# Side-chain changes in a nanobody designed against KhpA

The target was the bacterial RNA-binding protein KhpA.

Target sequence: MIEELVEYVAKSLADNPNVVQVTKTSKPRGVTYTLFLDPNDMGRVIGRNGRVAKAIRTLVSIAATREGIKAELEIRESGKA

Starting nanobody, numbered sequentially along the chain: DVQLVESGGGLVQPGGSLRLSCAASGRTFSTLVFGWFRQAPGKAREFVVAILPLGNTTDAVSLEGRFTISRDNAKNTVYLQINSLRPEDTAVYYCASLRSVSNIVVLDADSFQYWGQGTLVTVSS

Backbone model:
């Protein structure tokens, strides 16, 4: 499951994995996965010049293609209303 | 079991604002995921916005941030603030909830266990 892949990678990079959450929302044009992180973990998951986030999005795209769906990944800070 | 009762629907003009309320009864309000869905005549029920127990929110991107969910744990109430109302927002709005025991939450309608009866919002042309 793509959401499990996202959660696994995020928890592996995070200093505070217990705050990591992933939501999956199905839309007419595809699926959106939203990853919530502790603010202090944003830099680790985004990476220099967005390289880590881009790699995660590539993995999501590959997995989505194998399932025959379109997917997007949004990365957000946990605790923001 | 959780019971949900929506209120606040009505007739509004384009460009206006409306605040819907969802009174929740039952145990464990603070541990539930709450969501708002809507269903326009002749269309499938669609996801609008959700709030997780930790306060994180996710909305449908096509709604351009015009819909804001909040929760008041002291009053066991969830709110939906709708701004910049458009005629296409006319729909029955449903409050829904699900109990999540995981860091992964699927926000499809089929995942929600408890539903209100809905409140009608009409945006006049």
């Amino acid at each position: 499951m793509i959401e499990e892949l996202v959660e696994y990678v995020a928890k592996s990079l995070a200093d505070n994995p217990n705050v990591v959450q992933v939501t999956k929302t199905s839309k007419p044009r595809g699926v959106t996965y939203t990853l919530f992180l502790d603010p202090n973990d944003m830099g680790r998951v985004i990476g220099r010049n967005g390289r880590v986030a881009k790699a995660i999005r590539t993995l999501v795209s590959i997995a989505a293609t194998r399932e025959g769906i379109k997917a997007e990944l949004e990365i957000r800070e946990s605790g923001k209303a | 079991d959780v019971q949900l009762v929506e209120s606040g629907g009505g007739l509004v003009q384009p460009g206006g604002s409306l605040r819907l309320s969802c009174a929740a009864s039952g145990r464990t309000f603070s541990t539930l995921v709450f969501g708002w869905f809507r269903q326009a005549p002749g269309k499938a029920r669609e996801f609008v916005v959700a709030i997780l127990p930790l306060g994180n929110t996710t909305d449908a991107v096509s709604l351009e941030g015009r819909f804001t969910i909040s929760r008041d744990n002291a009053k066991n109430t969830v709110y939906l603030q709708i701004n910049s109302l458009r005629p296409e927002d006319t729909a029955v709005y449903y409050c829904a909830s699900l109990r999540s025991v995981s860091n992964i939450v699927v926000l499809d309608a089929d995942s929600f266990q408890y539903w209100g009866q809905g409140t009608l919002v009409t945006v006049s042309s």

All structures and outcomes here were computed rather than measured, with each effect judged by comparing predicted interfaces.

## Step 1: D108->Y

In the starting design, which served as the first running best, D108 in the binder's CDR3 hydrogen-bonded to the target's S26. With D108->Y, the design was predicted to be worse, and the change was dropped.

The nanobody settled into a different pose, with Y108 against the target's F36, G79 and K80 and hydrogen-bonded to the G79 backbone. The large ring may have suited the original site less well than a short polar side chain.

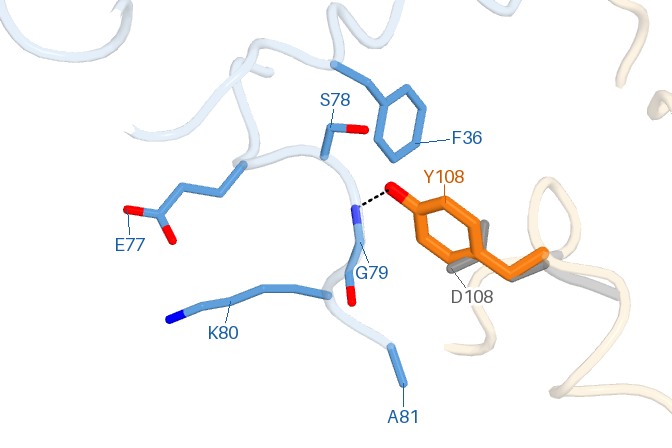
D108->Y near target F36, G79 and K80, with the old binder laid onto the new pose; in close-ups the old side chain is gray, the new one orange and the target's residues blue. In every panel, a dashed line is a polar contact in that particular model; some don't hold up in repeat predictions, and the text doesn't count them.

## Step 2: L52->Y + D108->E

The binder's L52, in CDR2, rested against target Q21 and T23, while its D108 bonded to target S26. These changes were expected to give KhpA a far looser partner, so neither was kept.

No reliable pose emerged. Both replacements were longer than the originals and may have crowded the interface, but their effects could not be separated.

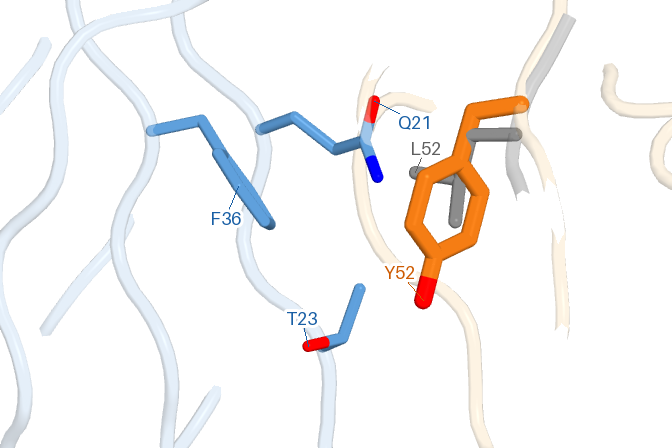
L52->Y, shown with target Q21, T23 and F36.

## Step 3: T58->V + V105->I + V106->Y

In CDR2, the binder's T58 hydrogen-bonded to target T23. In CDR3, V105 formed backbone-to-backbone hydrogen bonds with target V22 and K24, and V106 lay against K24. Predicted binding increased, and the design with all three changes became the running best.

V58 traded the hydrogen bond for packing against target T23 and F36. I105 kept the backbone pairing, and Y106 held on to K24 while also touching and hydrogen-bonding to target E3. Elsewhere, the binder's D108 gained packing on S26 and its L52 lost packing on Q21. Valine has nearly the shape of threonine without the hydroxyl, which plausibly suited a site beside the F36 ring, though no single change could be credited.

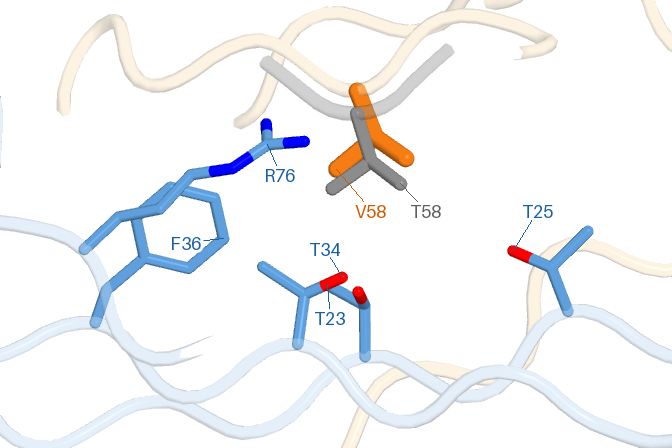
T58->V, shown with target T23, T25, T34, F36 and R76.

## Step 4: N56->L + Y106->N + L107->D

The binder's N56, in CDR2, hydrogen-bonded to target Q21, S78 and the G79 backbone, and packed against F36 and S78. Its Y106 touched target E3 and K24, and its L107 sat on T23 while pairing with the K24 backbone. The variant was predicted to be far worse than the running best and was discarded.

It could not be placed on the target with confidence. A leucine side chain cannot make the hydrogen bonds of N56, and aspartate put a charge where L107 had offered nonpolar packing. Any of the three changes might have contributed.

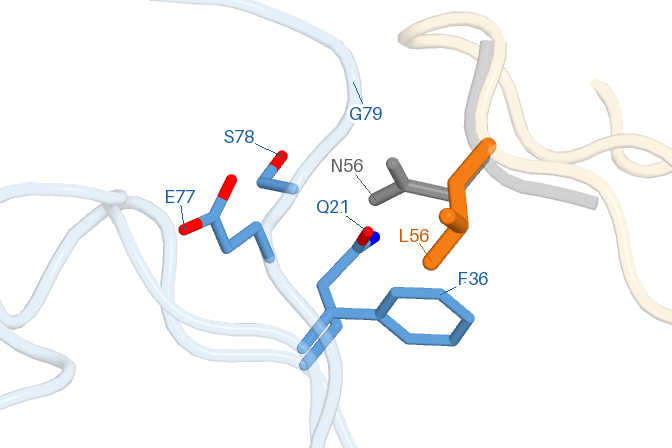
N56->L near target Q21, F36, S78 and G79, with the variant laid onto the earlier design's pose.

## Step 5: L54->N + Y106->G

The binder's L54, in CDR2, only grazed target Q21 and K80, whereas its Y106 engaged E3 and K24. The modelled result was a much looser partner for KhpA, and the running best stood.

The binding pose was uncertain. Glycine removed the side chain that had covered K24 and may have made the neighbouring paired backbone too flexible, although this step did not isolate it.

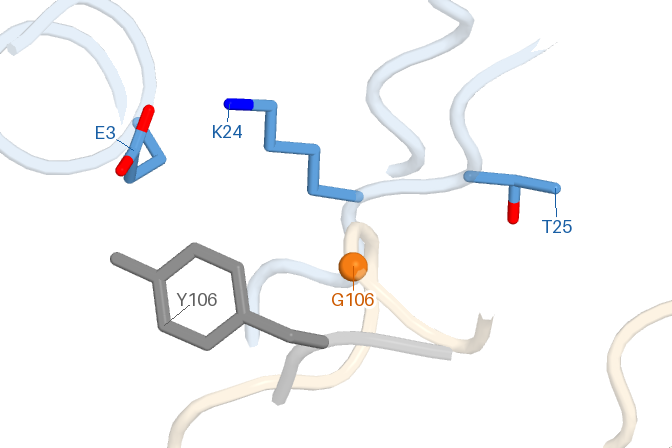
Y106->G near target E3, K24 and T25, with the variant laid onto the earlier design's pose.

## Step 6: N56->S + I104->Y + Y106->A

The binder's N56 bonded to target Q21, S78 and G79. Its I104, in CDR3, lay against E3, E4 and E7 of a target helix, and its Y106 met E3 and K24. Computed binding fell sharply, and the changes were rejected.

No dependable pose was found. Serine may have been too short to bridge the partners of N56, tyrosine too bulky against the helix, or alanine too small to cover K24.

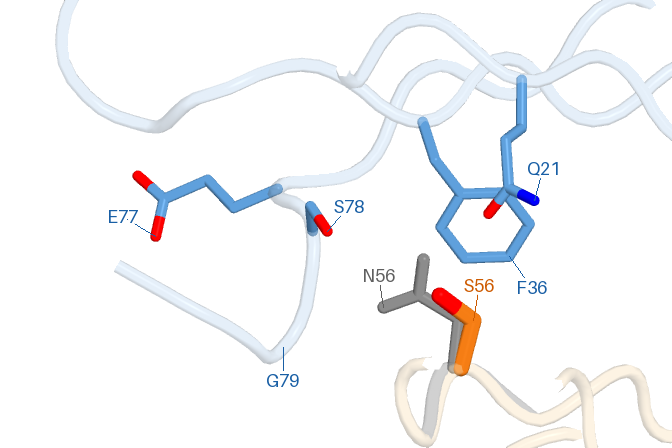
N56->S near target Q21, F36, S78 and G79, with the variant laid onto the earlier design's pose.

## Step 7: N103->S

In CDR3, the binder's N103 touched target V20, hydrogen-bonded to its backbone, and paired backbone to backbone with V22. N103->S was predicted to be better and was carried forward in the running best.

S103 preserved the V22 pairing and exchanged the V20 contacts for hydrogen bonds to target E7 and K11, while the binder's D108 lost its packing on S26. A hydroxyl can both donate and accept hydrogen bonds, which probably suited this neighbouring acid and base on the helix. Because the change was made alone, the gain could be assigned to it.

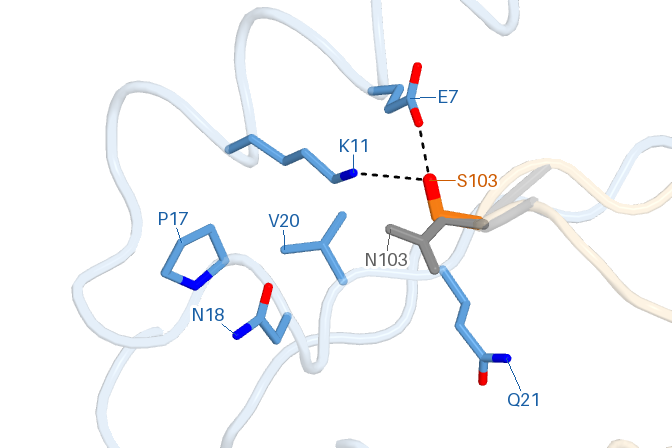
N103->S, shown with target E7, K11, V20 and Q21.

## Step 8: L54->E + I104->D + I105->F

The binder's L54 brushed target Q21, its I104 rested on E3, E4 and E7, and its I105 paired with the backbone of V22 and K24. KhpA was expected to hold this variant far more loosely, so it was set aside.

The prediction gave no trustworthy arrangement. Aspartate at 104 would have faced three glutamates, making charge repulsion a plausible cause. Losing the strand-favoring isoleucine at 105 or adding a charge at 54 could also have mattered.

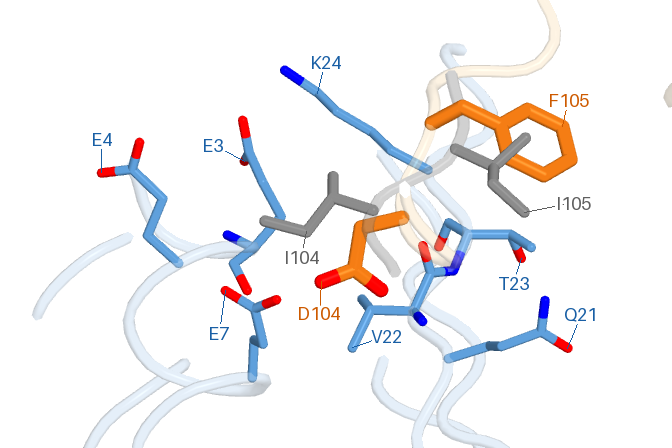
I104->D + I105->F near target E3, E4, E7, V22 and K24, with the variant laid onto the earlier design's pose.

## Step 9: G55->A + T57->A + L107->F

In CDR2, the binder's G55 had no stable contact with the target, and its T57 made a backbone hydrogen bond to target R76. Its L107 contacted T23 and the K24 backbone. The predicted effect was a large decrease in binding, and nothing was retained.

The pose shifted, leaving both alanines without lasting contacts and F107 against target I46. The ring may not have fitted over T23, or the alanines may have reshaped CDR2, since glycine allows backbone angles that alanine disfavors.

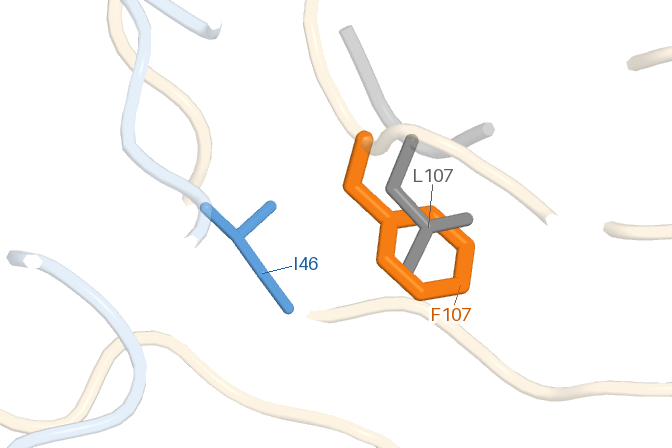
L107->F near target I46, with the old binder laid onto the new pose.

## Step 10: L54->N + S100->P

The binder's L54 made only a glancing contact with target Q21, and its S100, in CDR3, had no persistent target contact. The pair was predicted to be better, and both changes entered the running best.

N54 hydrogen-bonded to Q21, P100 stayed out of steady contact, and the binder's L52 lost a contact with target F36. The new amide pairing may have helped, or proline may have stiffened CDR3 in a useful shape. Since L54->N also appeared in step 5, this result pointed to Y106->G as the likelier problem there.

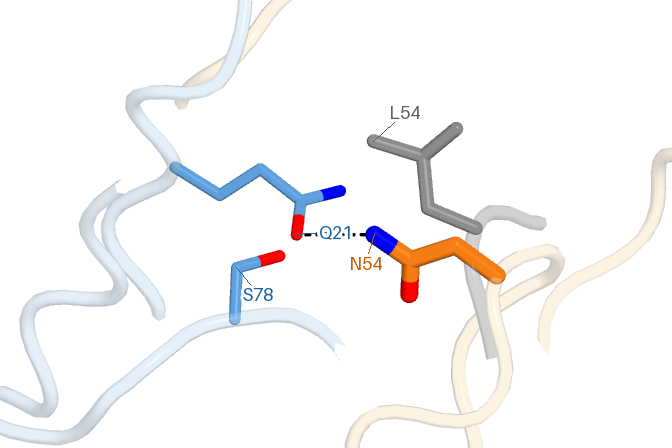
L54->N, shown with target Q21 and S78.

## Step 11: I105->T + Y106->R

The binder's I105 paired with the backbone of target V22 and K24, and its Y106 touched E3 and K24. Together, the changes made a far looser predicted partner and were dropped.

The nanobody took up another pose, in which T105 had no consistent contact and R106 lay against target G79. Arginine might have been repelled by K24 despite the nearby E3, or position 105 might have needed a nonpolar side chain like valine or isoleucine.

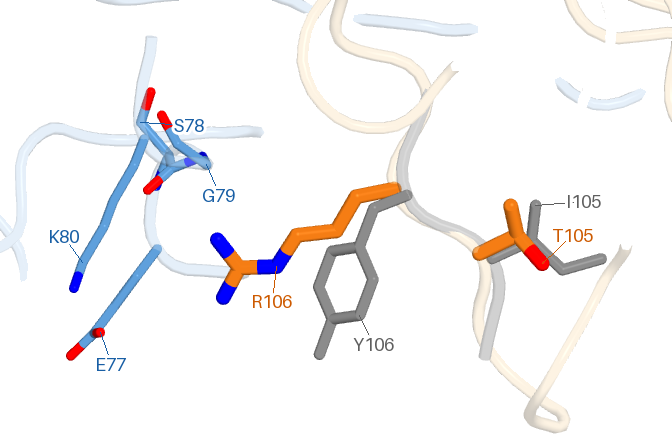
I105->T + Y106->R near target E77, S78, G79 and K80, with the old binder laid onto the new pose.

## Step 12: L52->Y + I104->F + Y106->F

The binder's L52 lay on target T23, its I104 on E3, E4 and E7, and its Y106 on E3 and K24. Modelled binding decreased greatly, leaving the running best in place.

No pose was convincing. Tyrosine at 52 and a ring at 104 had each appeared in an earlier variant with the same result, suggesting limited room at one or both sites. F106 also lacked the hydroxyl for bonding to E3, but that loss was not tested alone here.

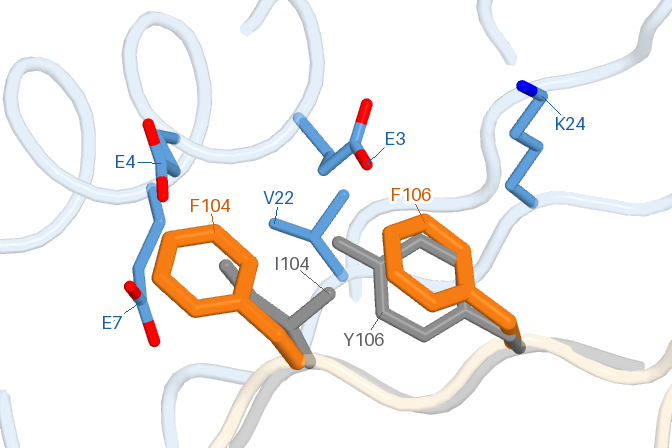
I104->F + Y106->F, shown with target E3, E4, E7, V22 and K24.

## Step 13: Y106->V

The binder's Y106 hydrogen-bonded to target E3 and packed against E3 and K24. Restoring the original valine was predicted to be about equivalent, and the running best kept tyrosine.

V106 touched only K24, while the binder's D108 gained hydrogen bonds to target S26, including its backbone. The E3 contact therefore seemed dispensable, perhaps because D108 compensated. This also suggested that the gain in step 3 owed more to the changes at 58 or 105.

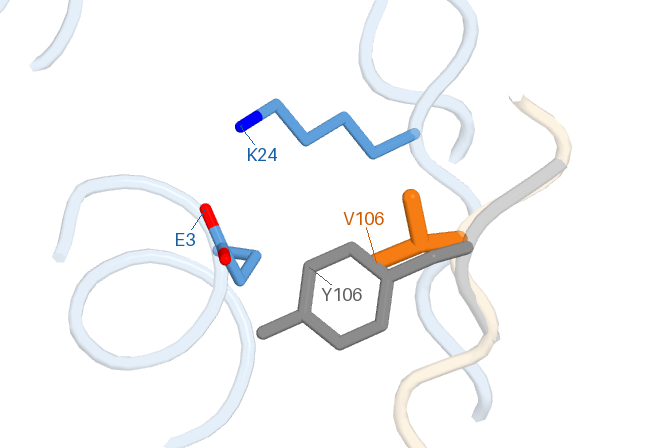
Y106->V, shown with target E3 and K24.

## Step 14: S103->L + L107->Y

The binder's S103 bonded to target E7, K11 and the V22 backbone, and its L107 contacted T23 and the K24 backbone. KhpA was predicted to find this a much looser partner, and the variant was rejected.

In the altered pose, L103 had no stable contact and Y107 made a backbone hydrogen bond to target Q21. Leucine could not supply serine's side-chain hydrogen bonds, and a ring at 107 again accompanied a displaced binder. Either could have unseated CDR3.

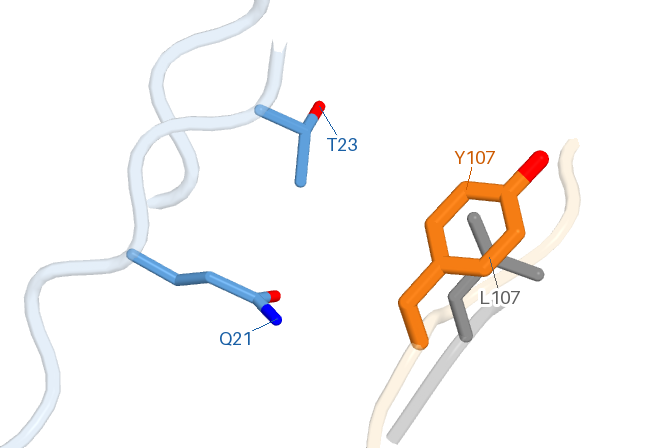
L107->Y near target Q21 and T23, with the old binder laid onto the new pose.

## Step 15: L52->R + I104->L + Y106->S

The binder's L52 touched target T23, its I104 the glutamates E3, E4 and E7, and its Y106 both E3 and K24. Computed binding dropped steeply, so none of the changes was adopted.

The pose could not be established. Arginine brought length and charge to a packing site, leucine altered the branching at 104, and serine offered K24 little nonpolar surface. Which mattered most was unclear.

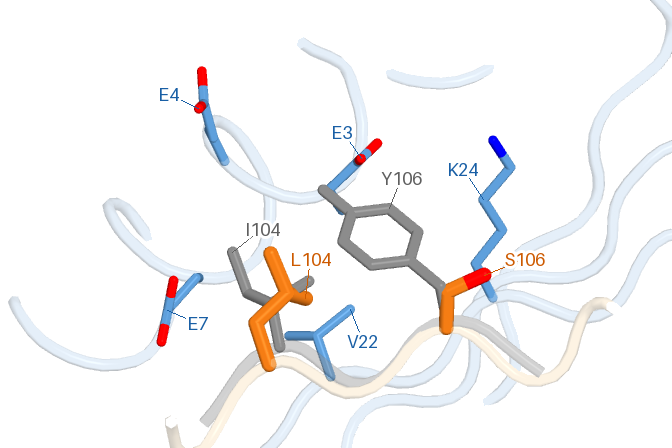
I104->L + Y106->S, shown with target E3, E4, E7, V22 and K24.

## Step 16: T28->G + Q113->D

Neither the binder's T28, in CDR1, nor its Q113, in CDR3, was in steady contact with the target. The variant was predicted to be roughly equivalent to the running best, which was retained.

The new residues also stayed clear of KhpA, which probably explained the indifference. The binder's D108 gained hydrogen bonds to target S26 without any evident benefit.

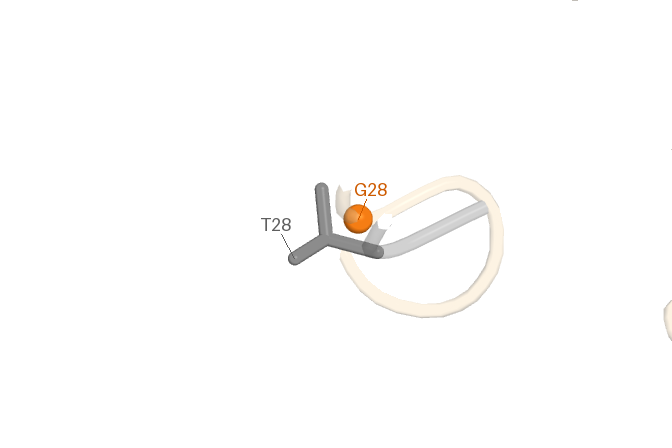
T28->G, with no target residue close enough to be drawn.

## The final design

The best design overall came from step 10 and carried L54->N + T58->V + S100->P + N103->S + V105->I + V106->Y. It was predicted to be far better than the start, with a confidently modelled interface.

Final sequence: DVQLVESGGGLVQPGGSLRLSCAASGRTFSTLVFGWFRQAPGKAREFVVAILPNGNTVDAVSLEGRFTISRDNAKNTVYLQINSLRPEDTAVYYCASLRPVSSIIYLDADSFQYWGQGTLVTVSS

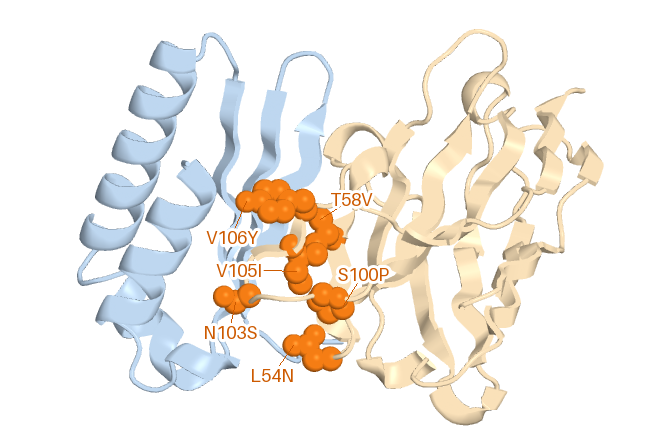
The whole final complex, with the target pale blue, the binder pale orange and the side chains that differ from the start as orange spheres.

## What KhpA wants from a binder

The predictions favor a CDR3 that pairs with the target's strand at V22 and K24 through the backbone of binder positions 103, 105 and 107. They favor a small hydroxyl at 103 for target E7 and K11, isoleucine at 104 against the helix, a branched nonpolar residue at 105, and leucine at 107 over target T23. At 106, tyrosine and valine both covered target K24 and served about equally.

In CDR2, the favored arrangement has asparagines at 54 and 56 bonding to target Q21, with N56 also reaching S78 and G79. Binder L52 and V58 provide compact nonpolar packing on T23, with V58 extending to F36. The binder's T57 backbone bonds to target R76, and its framework F47 rests on T25.

The predictions argue against tyrosine at binder position 108 and, less certainly, against rings at 52, 104, 105 or 107, an acid facing the helix glutamates, very small residues at 106, and replacing N56. Those latter warnings all come from combined changes, so they mark risks rather than individually established causes.